Interviewer: The target is a plasmid stabilization protein from Alphaproteobacteria.

Target sequence: MTLVTWTETAIDDLQAHAAYIAQFNPYAASRIVRHLFTAGNSLATFPKSGKARSDGTRELAVVHPYILVYDIVEDEVRILRVWHGAQDRG

Starting antibody Fv: VH: QVQLVQSGAEVKKPGASVKVSCKAFGYTFTRYAIHWVRQAPGQGLEWVGWINTDNGETNYAQKFQGRVTMTRDTSISTAYMELSRLRSDDTAVYYCARGDGTAFSLDIWGQGTMVTVSS VL: DIQMTQSPSSVSASVGDRVTIACRASESVLFSLNWYQQRPGKAPQLLIYARKKLESGVPSRFSGSGSGTDFTLTINSLQPEDFATYYCQQNLQDPSTFGGGTKLEIK

A model of the two together, with the target as the first chain:
Amino acid sequence: MTLVTWTETAIDDLQAHAAYIAQFNPYAASRIVRHLFTAGNSLATFPKSGKARSDGTRELAVVHPYILVYDIVEDEVRILRVWHGAQDRG
Amino acid sequence: QVQLVQSGAEVKKPGASVKVSCKAFGYTFTRYAIHWVRQAPGQGLEWVGWINTDNGETNYAQKFQGRVTMTRDTSISTAYMELSRLRSDDTAVYYCARGDGTAFSLDIWGQGTMVTVSS
Amino acid sequence: DIQMTQSPSSVSASVGDRVTIACRASESVLFSLNWYQQRPGKAPQLLIYARKKLESGVPSRFSGSGSGTDFTLTINSLQPEDFATYYCQQNLQDPSTFGGGTKLEIK
């Protein structure tokens, strides 16, 4: 089983997105956080399910409009960022 | 002043039911969940469940499934927890607490309601 | 269910000491780790949410750290009013679960 870890930056991203959504619907904020956490954890079983990027990272875009940016190092998946899909990420 | 005020202590016999109320003040009741947490004498905190105060949806810890019912009345900003078929090991202080969906925390707690189940 | 293991179960310390309390989750709780203070005969009060953020009105001598499964609460320069029981809680997954508590006693 591949280990999945979330970086401090990814956690901060997720919290910022949740705070924004909660201004409009606090129950939706909670659901989105749980969906993103579940999606990230699925990478323990399917680490290559995200789309490969040119910089060696991968994108998992299963919880629209949010994107998990991660890499794979040996037997560890590291969730690096949680992007909102409307942002330019390079 | 944001606060939760609970109903008074109850003494019940085994097999009875108890209904505890939790009235919210100073905030928009339907924007925050209400959680119920109990504490037996000298013991730690045990989560009972929560209610979505807007739509009434509930989720209960498995050990209480079938014996607990959580409801709310939005017109008076009040949540309720009813526990049926009481046993002596249900003796505890029952707290209601406001759930903050962004922090996933319980930021405001009621004063607690002592429920004593004895023969 | 996510099990929360809290240590130590009790600690004696003097005013002015630094006290550290540990909390371990049986699986990752992401950022959804909270700390509560419960004084004798009172309801719990939120101290720290989201692993490290201080609730409004909480003194800066309290701090939280950690991520994933391993978390700590630190009280710098212990004061007489900090004499209480402390609980960690995960609230990411239902059922929400609490640590067993750490009773802090002032020598």

Everything said here about structures and binding comes from computed predictions rather than measurements.

The first swap is H:T102V, in CDR-H3, with each chain numbered sequentially, H: marking heavy, L: light and no prefix the target. What does the threonine touch, and what happens?

Designer: H:Thr102 rests against Ala22, on a target helix. The variant is a better predicted binder and becomes the baseline. H:Val102 contacts Ala19 instead. Valine has a methyl in place of threonine's hydroxyl, which probably suits this small, nonpolar alanine patch.

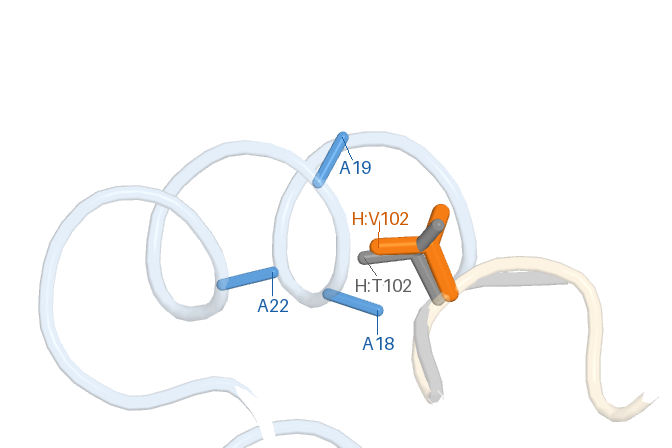
H:T102V beside Ala18, Ala19 and Ala22, with the old side chain gray, the new one orange and target residues blue. Only one of the repeated predictions is pictured each time, with dashes for its possible hydrogen bonds; the discussion ignores those that don't recur across predictions.

Interviewer: What about H:A103Y, next door?

Designer: H:Ala103 has no consistent contact with the target. Tyrosine is predicted to improve binding, so it joins the baseline. H:Tyr103 only grazes Gln15. The larger side chain may cover some surface or steady the loop, but so light a contact doesn't explain the gain.

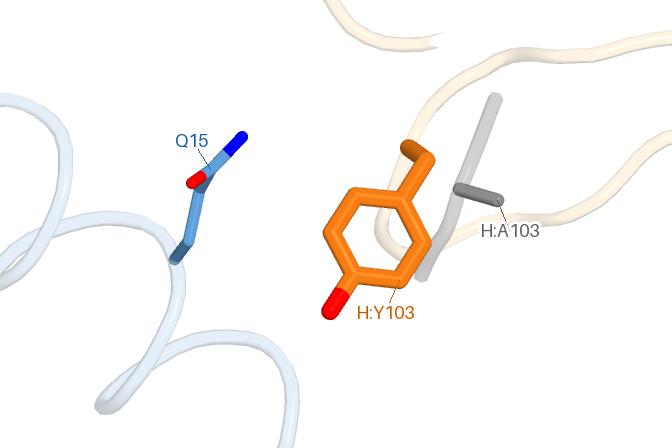
H:A103Y with the target's Gln15.

Interviewer: How does L:L92F fare in CDR-L3?

Designer: L:Leu92 lies against Phe37 and hydrogen-bonds to Arg34 through its own backbone. The variant comes out behind in the prediction, and leucine stays. L:Phe92 keeps both interactions and also presses against Arg34. Added contact need not mean a better fit, and the rigid ring may be too bulky here.

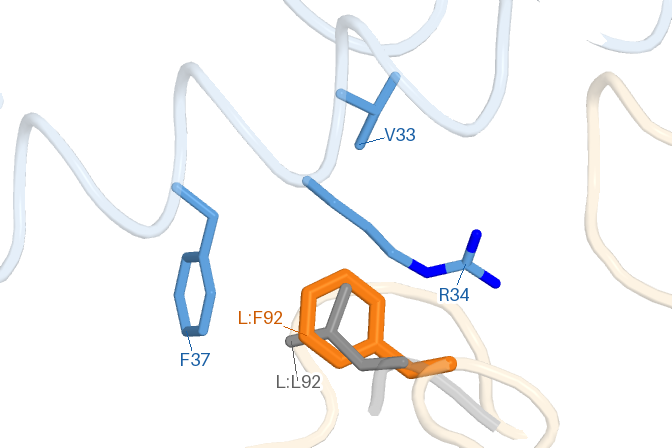
L:L92F with the target's Val33, Arg34 and Phe37.

Interviewer: And H:R31F, in CDR-H1?

Designer: H:Arg31 hydrogen-bonds to the backbone of Ala22 and Gln23 and leans on Pro26. The swap is predicted to impair binding and is dropped. H:Phe31 still meets Pro26, but its ring cannot donate hydrogen bonds, and losing them is the likely cost.

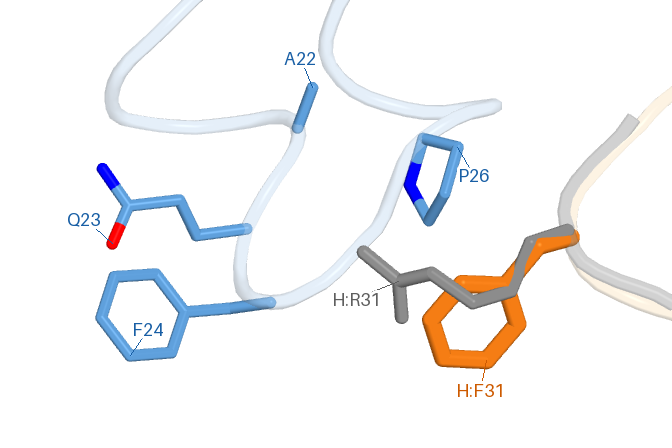
H:R31F with the target's Ala22, Gln23, Phe24 and Pro26.

Interviewer: What does H:F104Y do in CDR-H3?

Designer: H:Phe104 sits against Ser30, Val33 and Arg34. This variant is a poorer predicted binder, so phenylalanine remains. H:Tyr104 keeps Ser30 and Val33 and adds a hydrogen bond to the Ser30 backbone, but loses Arg34. Elsewhere, L:Ser28 gains contact with Phe37, while the L:Asn91 backbone loses its hydrogen bond to Arg34. Accommodating the hydroxyl probably shifts the ring from a better position.

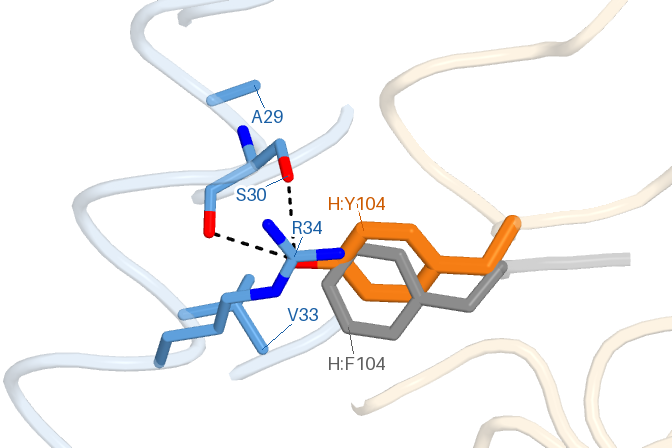
H:F104Y with the target's Ala29, Ser30, Val33 and Arg34.

Interviewer: What happens with H:G101W, in the same loop?

Designer: H:Gly101 only skims Pro26, Ala29 and Ser30. Tryptophan is predicted to boost binding and is carried forward with H:Val102 and H:Tyr103. Its broad ring lies across Pro26, Tyr27 and Ser30, plausibly filling space that glycine leaves empty. Tyr27 also changes partners: it gains a hydrogen bond with H:Glu57, but loses those to the backbones of H:Tyr32 and H:Ala33, along with close contact with H:Asn52. The gains apparently outweigh the losses.

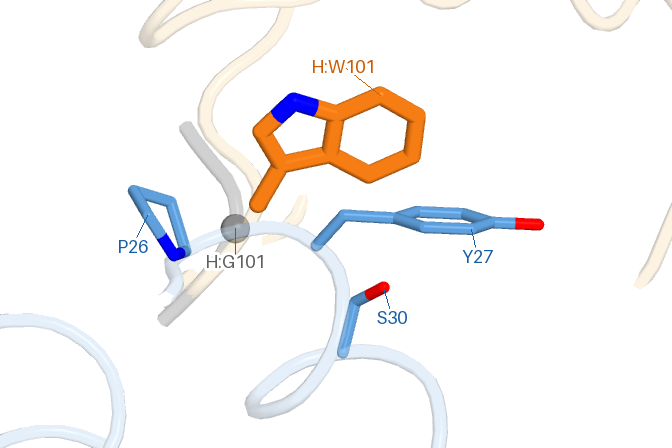
H:G101W with the target's Pro26, Tyr27 and Ser30.

Interviewer: How about H:G56D, in CDR-H2?

Designer: H:Gly56 makes no lasting contact with the target. Predicted binding is essentially unchanged, and the baseline keeps glycine. H:Asp56 finds no partner either, so its charge is probably too distant to matter.

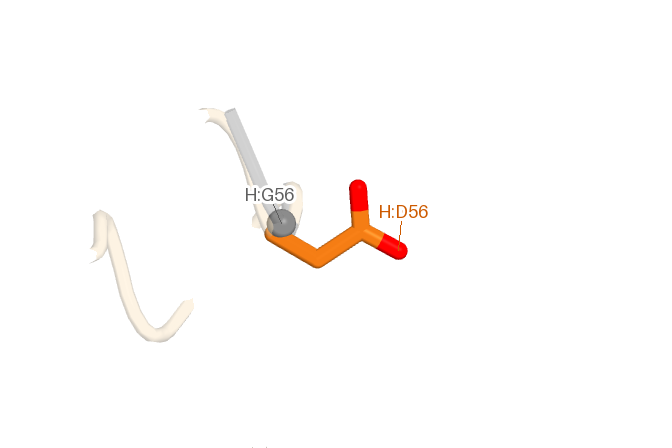
H:G56D, with no target residue near enough to be drawn.

Interviewer: What does L:L92F do on the current baseline?

Designer: L:Leu92 still has its Phe37 contact and its backbone hydrogen bond to Arg34. This time the variant comes out far behind in the prediction and is set aside. The ring again keeps those interactions and adds contact with Arg34, which H:Phe104 now loses. H:Val102 picks up Ala19 and L:Phe31 picks up Leu14. Crowding around Arg34 could account for both results with this swap.

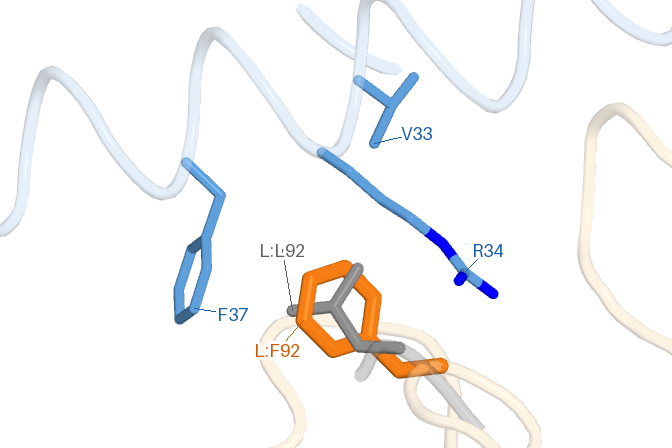
L:L92F beside Val33, Arg34 and Phe37 of the target.

Interviewer: And H:F104Y, now that H:Trp101 is present?

Designer: H:Phe104 still contacts Ser30, Val33 and Arg34. The variant is a far poorer predicted binder, so the baseline stands. Tyrosine hydrogen-bonds to both the backbone and side chain of Ser30 and keeps Val33, yet again loses Arg34. A buried hydroxyl gives up its bonds to water, so new hydrogen bonds may bring too little to offset a disturbed fit.

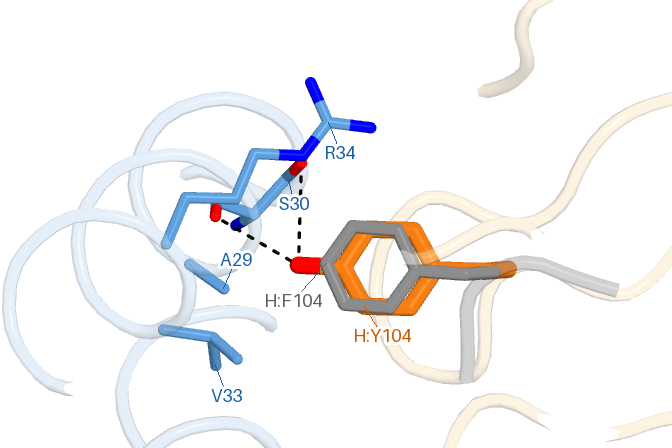
H:F104Y beside Ala29, Ser30, Val33 and Arg34 of the target.

Interviewer: What comes of L:S28V, in CDR-L1?

Designer: L:Ser28 just brushes Phe37. The variant comes out about level in the prediction, and serine stays. L:Val28 makes only glancing contact with Val4 and Phe37, while L:Phe31 gains Leu14. The position seems too peripheral for a small nonpolar side chain to bury much surface.

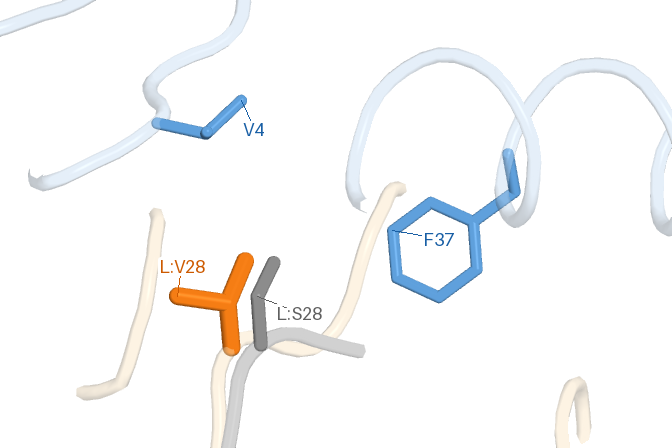
L:S28V with the target's Val4 and Phe37.

Interviewer: And L:L30I, further along that loop?

Designer: L:Leu30 nestles among Trp6, Ile11 and Phe37. The swap is predicted to diminish binding and isn't kept. L:Ile30 holds Trp6 and Phe37 but loses Ile11, although L:Phe31 gains Leu14. Isoleucine matches leucine in size but branches closer to the backbone, so it probably fills this hydrophobic patch less well.

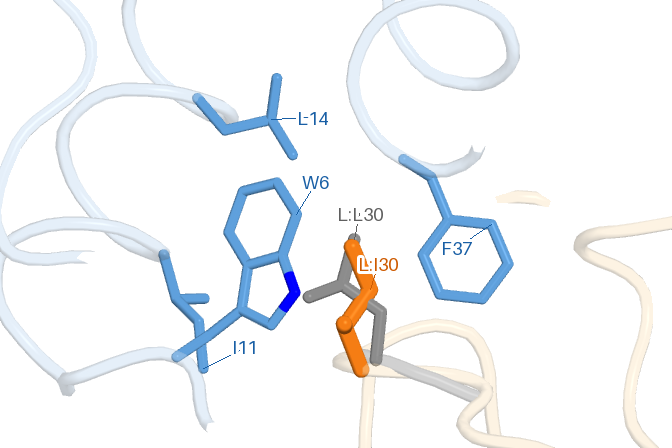
L:L30I with the target's Trp6, Ile11, Leu14 and Phe37.

Interviewer: How does H:N52F do in CDR-H2?

Designer: In the baseline, H:Asn52 has only faint contact with Tyr27. The variant is a poorer predicted binder, so asparagine remains. H:Phe52 does settle against Tyr27, and H:Val102 gains Ala19 and L:Phe31 gains Leu14, but H:Phe104 loses Arg34. The ring may shift how the antibody sits, though the contacts give no clear explanation.

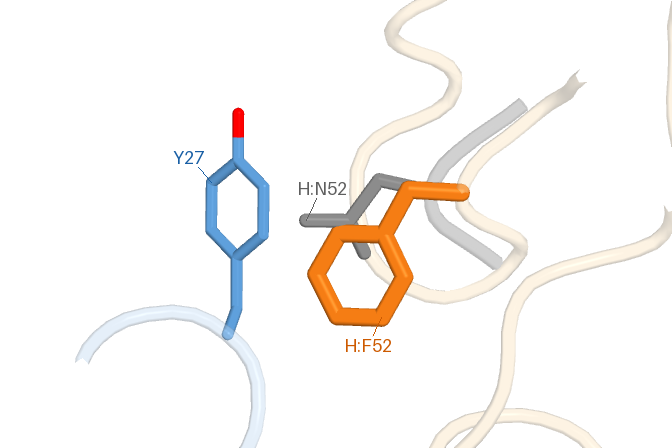
H:N52F with the target's Tyr27.

Interviewer: What about nearby H:N55D?

Designer: H:Asn55 hardly reaches Tyr27. Predicted binding stays about the same, and the swap isn't adopted. H:Asp55 has no consistent target contact, while L:Phe31 gains Leu14. The asparagine's light touch probably contributes little.

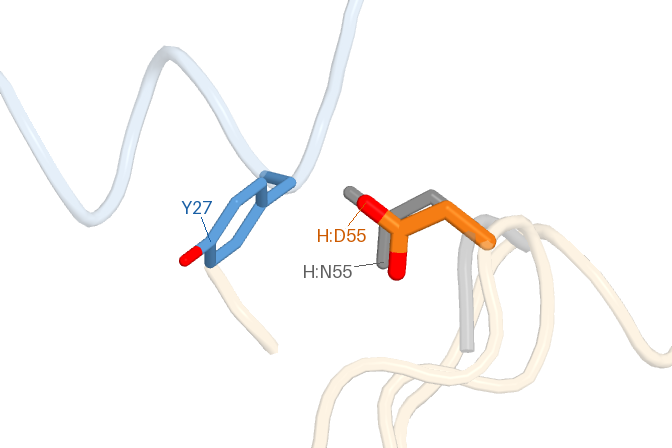
H:N55D with the target's Tyr27.

Interviewer: What happens with L:L30V?

Designer: L:Leu30 contacts Trp6, Ile11 and Phe37, as before. Valine comes out behind in the prediction, and leucine stays. Like isoleucine, it keeps Trp6 and Phe37 but misses Ile11. Its neighbour L:Phe31 also trades Val33 for Phe37. Both swaps suggest that leucine's shape provides a useful reach toward Ile11.

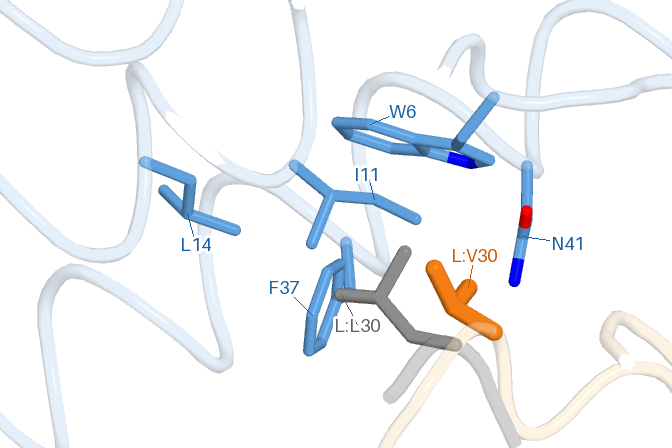
L:L30V with the target's Trp6, Ile11, Leu14, Phe37 and Asn41.

Interviewer: And H:R31H?

Designer: H:Arg31 now hydrogen-bonds to the Ala22 backbone and rests on Pro26. Histidine is predicted to impair binding greatly and is discarded. It loses the hydrogen bond and only grazes Pro26. Neither it nor phenylalanine reproduces arginine's link to the target backbone, which probably takes a long, flexible donor.

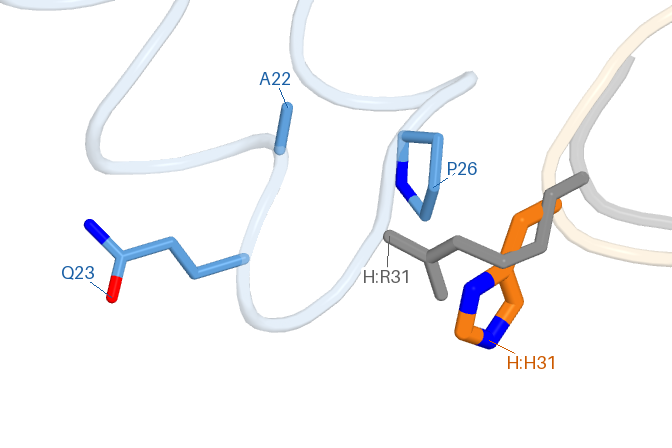
H:R31H with the target's Ala22, Gln23 and Pro26.

Interviewer: Which design is best overall?

Designer: It is the baseline carrying H:T102V, H:A103Y and H:G101W, all in CDR-H3. It is a far better predicted binder than the starting antibody, though confidence in its modelled interface is moderate.

Final design: VH: QVQLVQSGAEVKKPGASVKVSCKAFGYTFTRYAIHWVRQAPGQGLEWVGWINTDNGETNYAQKFQGRVTMTRDTSISTAYMELSRLRSDDTAVYYCARGDWVYFSLDIWGQGTMVTVSS VL: DIQMTQSPSSVSASVGDRVTIACRASESVLFSLNWYQQRPGKAPQLLIYARKKLESGVPSRFSGSGSGTDFTLTINSLQPEDFATYYCQQNLQDPSTFGGGTKLEIK

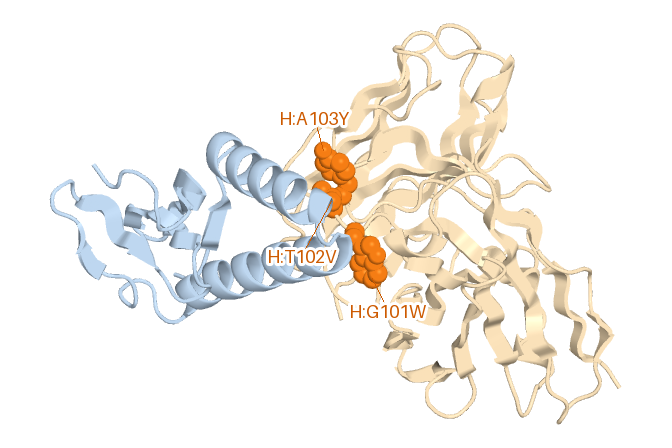
The final complex, with the target pale blue, the binder pale orange and the side chains from H:G101W, H:T102V and H:A103Y as orange spheres.

Interviewer: So what does this target want from a binder?

Designer: The predictions favor closely fitted hydrophobic side chains along its helices. That means a large aromatic, H:Trp101, over Pro26, Tyr27 and Ser30, and a plain phenyl ring, H:Phe104, against Ser30, Val33 and Arg34. On the light chain, they favor L:Leu30 spanning Trp6, Ile11 and Phe37, and L:Leu92 beside Phe37 with its backbone bonded to Arg34. H:Val102 and H:Tyr103 each improve predicted binding, although neither has a firm target contact in the final model.

Among polar contacts, they favor a long donor, H:Arg31, reaching the Ala22 backbone. The model also has L:Arg51 and L:Lys52 forming salt bridges with Glu8, H:Glu57 bonding to Tyr27, L:Phe31 covering Ile11, Gln15 and Val33, and L:Gln93 meeting Phe37, but no swap tests those positions.

The predictions argue against rings in place of H:Arg31, phenylalanine in place of H:Asn52 or L:Leu92, a hydroxyl on H:Phe104, and beta-branched replacements for L:Leu30. The peripheral swaps at H:Asn55, H:Gly56 and L:Ser28 make little difference. Overall, they favor building out the small residues of CDR-H3 while preserving the side chains that already fit.